# Antibody Fv variants against a DUF3567 family protein

The target is a DUF3567 family protein from Betaproteobacteria: MNLVYVSPQYQVVEYAGERGGFELINRQLGVGTYLRGEMADKFRRSLSDVFQEEPTEELVDEFLGNFDELMRQPAVFH

The starting Fv, with each chain numbered sequentially, is: VH: QVQLQESGPGLVKPSETLSLTCAVSGHSIGTVDNWGWIRQPPGRGLEWIGSIFGREFAFTNPSLKSRATISVDTSKNQFSLKLNSVTAADTAVYYCARLISLESKREYWGQGTLVTVSS VL: DIQLTQSPSFLSASVGDRVTIICRASQGILSSLAWYQQKPGKAPKLLIYAASSLQSGVPSRFSGSGSGTEFTLTISSLQPEDFATYYCQQYYVLPRTFGQGTKVEIK

Every structure and outcome here comes from computation, and no affinity has been measured.

Variant 1. If heavy F57S + light Y92R is made, binding is predicted to be far poorer. In the parent, heavy F57 lies against target M39, K42, F43 and F67, while light Y92 rests on target R72 and makes a backbone hydrogen bond to it. The variant has no reliable pose, so we can only infer that removing a large hydrophobic side chain, bringing arginine up to arginine, or both, does the damage.

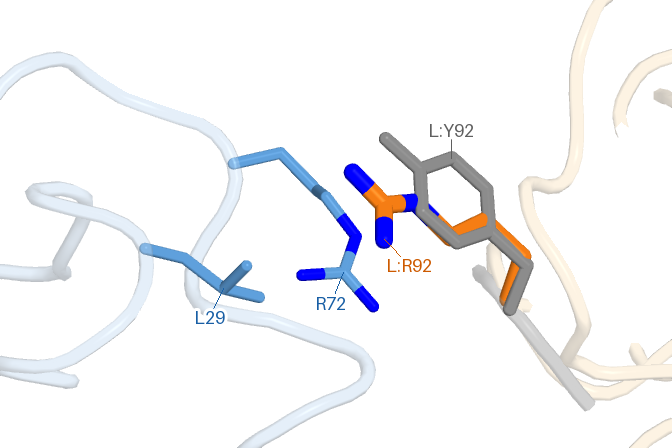
Light Y92R near target L29 and R72, with the variant laid onto the parent's pose, the old side chain gray, the new one orange and target residues blue. Throughout, dashed lines are the polar contacts of just the one model drawn; only those that persist from model to model count as bonds in the text.

Variant 2. When introduced into the parent, heavy F53E severely impairs predicted binding. The phenylalanine contacts target N66 and F67. Glutamate keeps N66, loses F67 and sits near the like charge of target E69. This single replacement suggests that the site prefers a nonpolar ring to an acid.

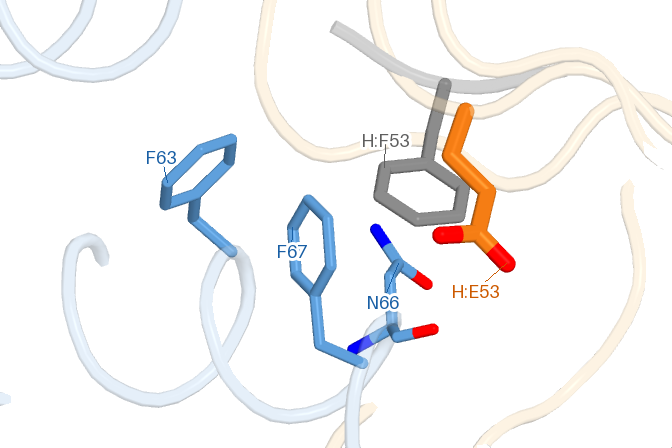
Heavy F53E with target F63, N66 and F67.

Variant 3. Adding heavy E56L + heavy S104R + light Y92G should make binding weaker, by prediction. Leucine still touches target R45 but cannot keep the salt bridge. Arginine trades serine's hydrogen bond to target E62 for a salt bridge, while heavy R98 loses its own bridge to that residue. Glycine gives up the tyrosine's hold on target R72, which light V93 now touches. We cannot apportion the cost.

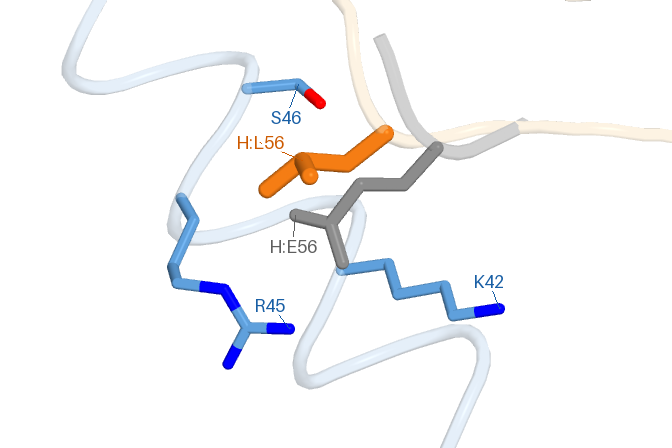
Heavy E56L with target K42, R45 and S46.

Variant 4. Consider heavy N34H, which leaves predicted binding about where it is. Asparagine only grazes target N66, whereas histidine hydrogen-bonds to it. That extra bond is evidently not enough, and we keep the parent.

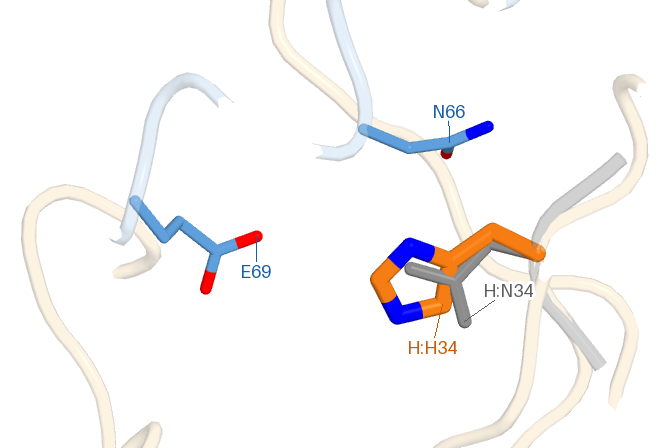
Heavy N34H with target N66 and E69.

Variant 5. Heavy V32M + heavy N34P + light L30I: a worse binder in the model. Methionine keeps valine's contacts with target L59, E62, F63 and N66, and adds V50. Proline remains marginal to target N66, and isoleucine still meets target L29. Elsewhere, heavy S104 lets go of target E62. Proline may strain the loop, but the contacts give no clear explanation.

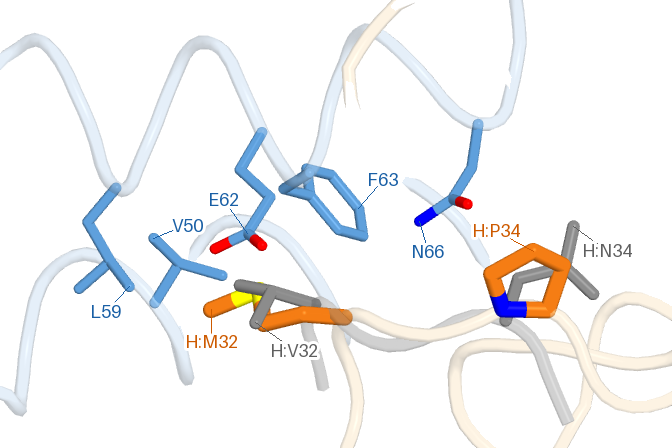
Heavy V32M + heavy N34P with target V50, L59, E62, F63 and N66.

Variant 6. The heavy F53S + heavy S101R + light L30S mutant is expected to bind less avidly than the parent. Arginine turns a marginal position into a salt bridge with target D68, although heavy L102 loses its contact there. The two serines give up target F67 and L29, respectively. Losing F67 echoes variant 2, so the missing ring is a plausible contributor.

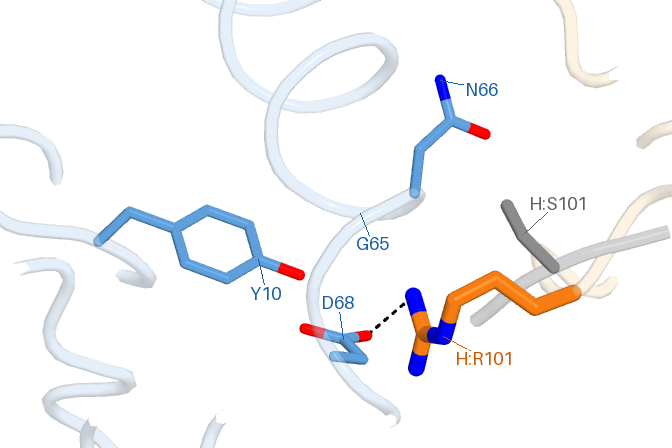
Heavy S101R with target Y10, G65, N66 and D68.

Variant 7. If heavy V32S + heavy E56V is made, predicted binding is comparable. Serine exchanges nonpolar contact with target L59 for a hydrogen bond to its backbone, and heavy T31 gains contacts with target S46, V50 and F63. Valine keeps target K42 but drops the salt bridge to R45. Either that bridge is dispensable or the gains offset it. The parent stays.

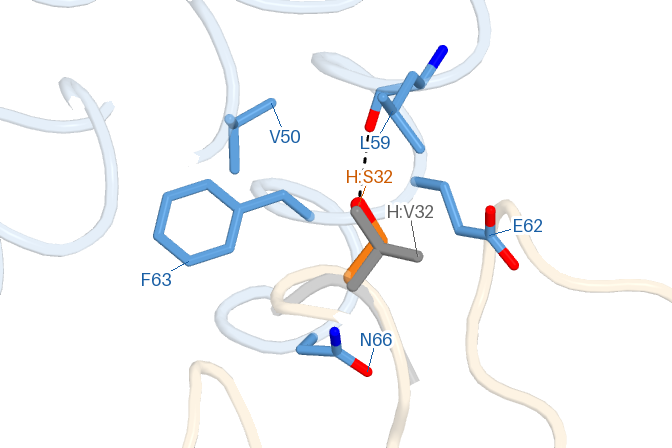
Heavy V32S with target V50, L59, E62, F63 and N66.

Variant 8. When introduced together, heavy D33T + light Y91E + light R96T impair modelled binding. Threonine at heavy 33 removes a like-charge encounter with target E62, which ought to help. But light 96 loses its salt bridge and all steady contact with target E69, and light 91 brings an acid to that residue's fringe. Leaving E69 without its partner probably matters.

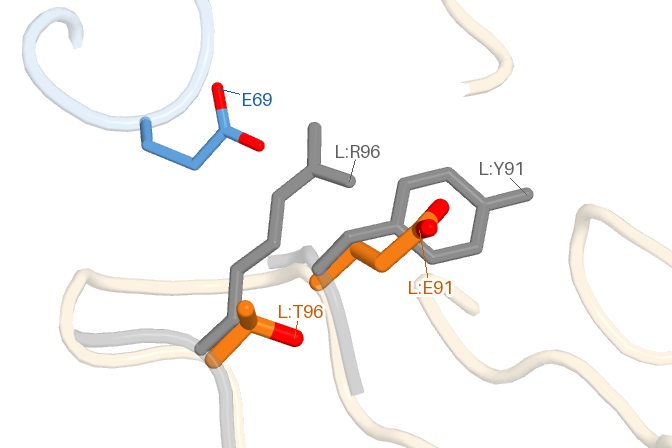
Light Y91E + light R96T with target E69.

Variant 9. Adding heavy N34K is predicted to make binding tighter. Where asparagine only brushes target N66, lysine lies along it, hydrogen-bonds to its backbone and forms a salt bridge with target E69. Heavy E103 also gains a hydrogen bond to target Y10. Since histidine bonds to N66 without benefit, reach and positive charge likely make the difference. This becomes the parent.

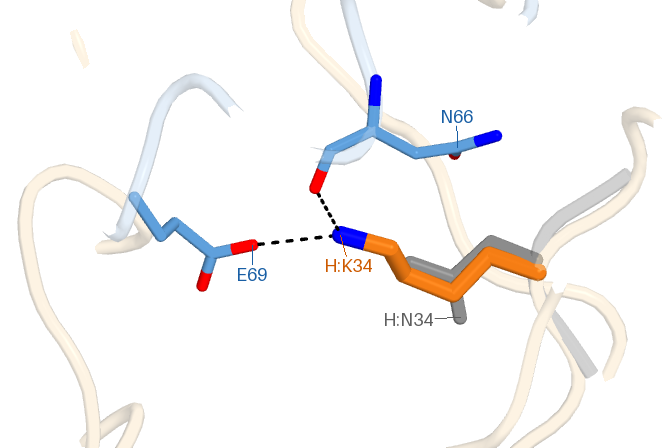
Heavy N34K with target N66 and E69.

Variant 10. Consider heavy G54A, which has little effect on predicted binding. Glycine makes a backbone hydrogen bond to target S46, while alanine here only skims S46 and F63. The methyl group appears tolerated, but we do not carry this variant forward.

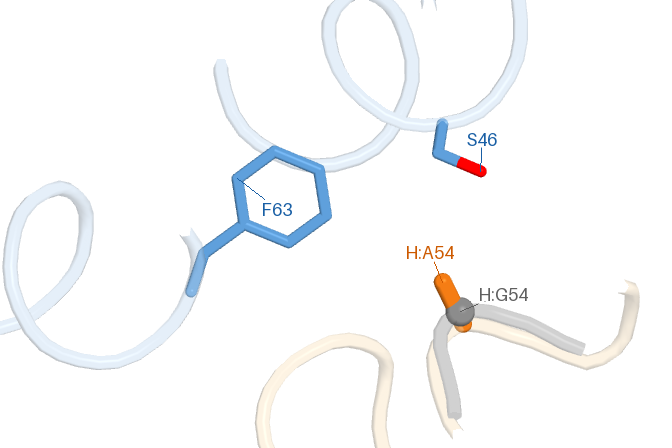
Heavy G54A with target S46 and F63.

Variant 11. Heavy G54A + heavy E103R + light L94F: a better binder, by prediction. This time alanine keeps the backbone bond to target S46 and nestles against F63 and F67. Arginine replaces an acid beside target D61 and E62, forms a salt bridge with D61, and hydrogen-bonds to Q9 instead of Y10. Phenylalanine retains leucine's contact with target E69 and extends to L70. Alanine alone was neutral, so the gain presumably needs at least one of the others. All three enter the parent.

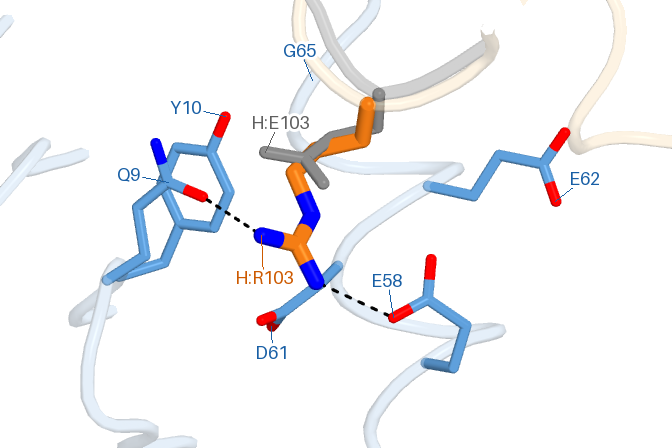
Heavy E103R with target Q9, Y10, E58, D61, E62 and G65.

Variant 12. The heavy F57M mutant is expected to bind about as the parent does. Methionine meets the same target residues as phenylalanine: M39, K42, F43 and F67. Hydrophobic bulk therefore seems sufficient here, even without a ring. We retain F57.

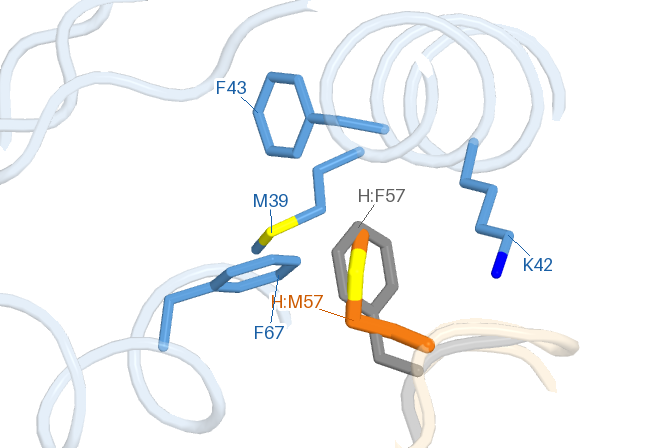
Heavy F57M with target M39, K42, F43 and F67.

Variant 13. If heavy K34E + heavy S101N + heavy S104T is made, predicted binding is much poorer. Glutamate loses lysine's grip on target N66 and faces E69 with a like charge instead of a salt bridge. Positions 101 and 104 have little target contact before or after. The charge reversal is the likeliest cause, in keeping with variant 9, though it is not isolated.

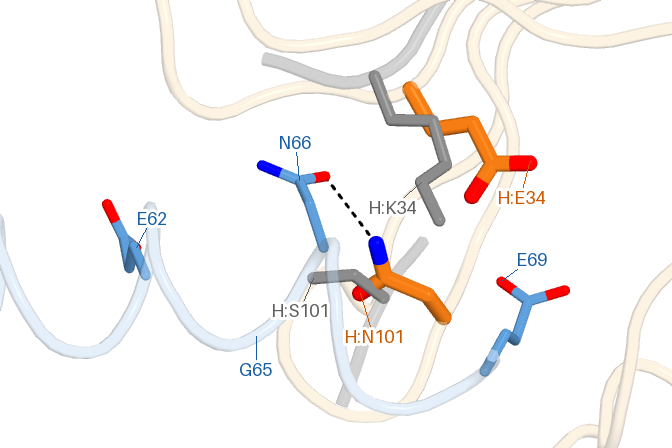
Heavy K34E + heavy S101N with target E62, G65, N66 and E69.

Variant 14. When introduced into the parent, heavy V32R + heavy R103E has no clear effect on computed binding. Arginine at 32 preserves valine's contacts. Glutamate at 103 loses the bonds to target Q9 and D61 but still lies against Y10, D61, E62 and G65. Unless R32 compensates, the D61 salt bridge contributes little, so we should hesitate to credit it for variant 11. The parent is unchanged.

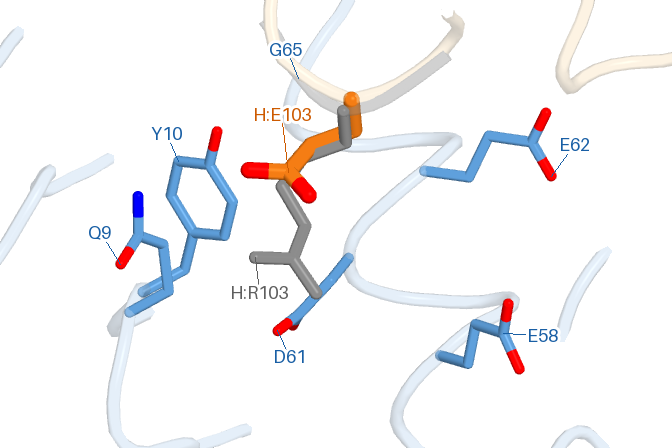
Heavy R103E with target Q9, Y10, E58, D61, E62 and G65.

Variant 15. Adding heavy L102T should make predicted binding little different. Threonine keeps leucine's contact with target D68 and adds a hydrogen bond, while heavy A54 loses target F67. Again an extra hydrogen bond brings no net gain, and leucine stays.

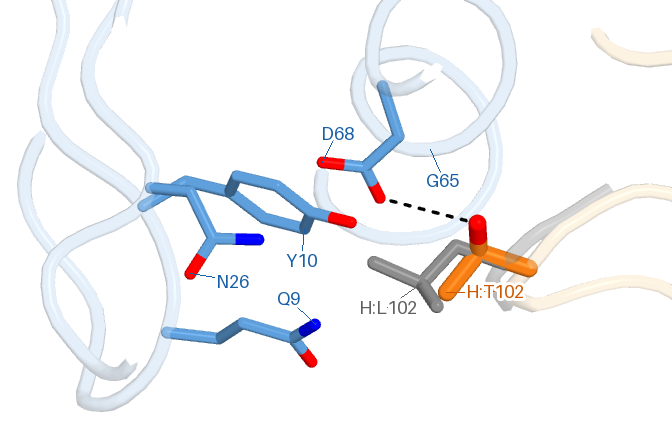
Heavy L102T with target Q9, Y10, N26, G65 and D68.

Variant 16. Consider heavy T31I + light R96H, which improves predicted binding. Threonine makes only glancing contacts, whereas isoleucine settles against target S46, V50 and F63, a largely nonpolar patch. Histidine replaces the salt bridge to target E69 with a hydrogen bond and close contact, perhaps affordable because heavy K34 already supplies a positive charge. Neither replacement is tested alone, and both are kept.

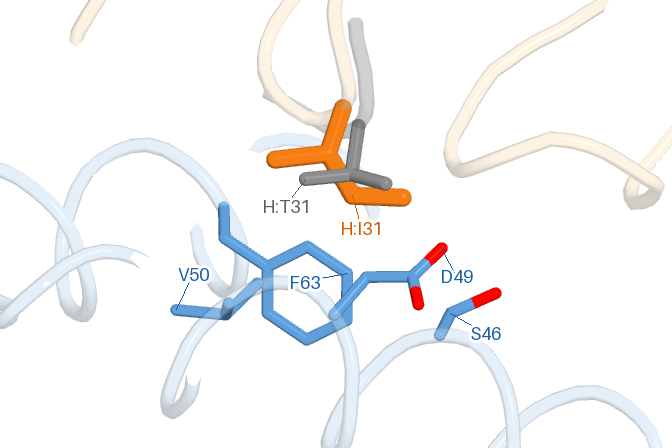
Heavy T31I with target S46, D49, V50 and F63.

Variant 16 is the best design overall, with a confidently modelled interface and predicted binding far better than at the start. It carries heavy T31I + N34K + G54A + E103R and light L94F + R96H.

Its sequence is: VH: QVQLQESGPGLVKPSETLSLTCAVSGHSIGIVDKWGWIRQPPGRGLEWIGSIFAREFAFTNPSLKSRATISVDTSKNQFSLKLNSVTAADTAVYYCARLISLRSKREYWGQGTLVTVSS VL: DIQLTQSPSFLSASVGDRVTIICRASQGILSSLAWYQQKPGKAPKLLIYAASSLQSGVPSRFSGSGSGTEFTLTISSLQPEDFATYYCQQYYVFPHTFGQGTKVEIK

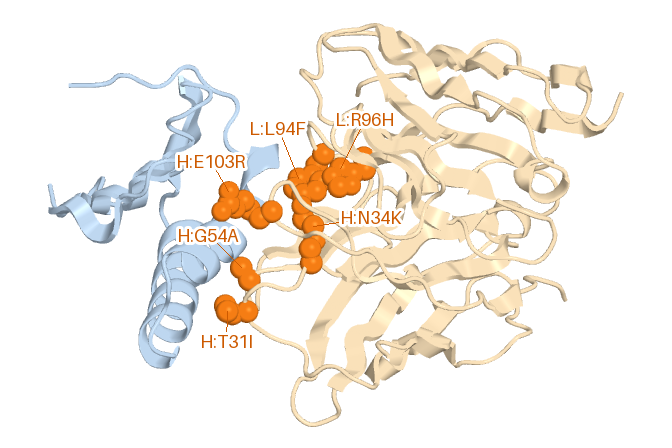
The final complex, with the target pale blue, the binder pale orange and side chains that differ from the start as orange spheres.

So what does this target want? The predictions favor nonpolar cover for its helical surface: phenylalanine at heavy 53 against target F67, and phenylalanine or methionine at heavy 57 against M39 and F43. Heavy I31, heavy A54 and light F94 extend that cover to target V50, F63 and L70, though each helps only as part of a combination, as far as we can tell.

They also favor partners for target E69. Lysine at heavy 34 has the clearest support, accompanied by histidine or arginine at light 96. Light Y92 against target R72 and heavy R55 against target D49 are sensible to retain, though neither is tested alone. Heavy 32, 56, 102 and 103 appear more permissive.

Finally, the predictions argue against placing acids near target E69, shrinking the large hydrophobic side chains to serine, or assuming that any added hydrogen bond or salt bridge will pay.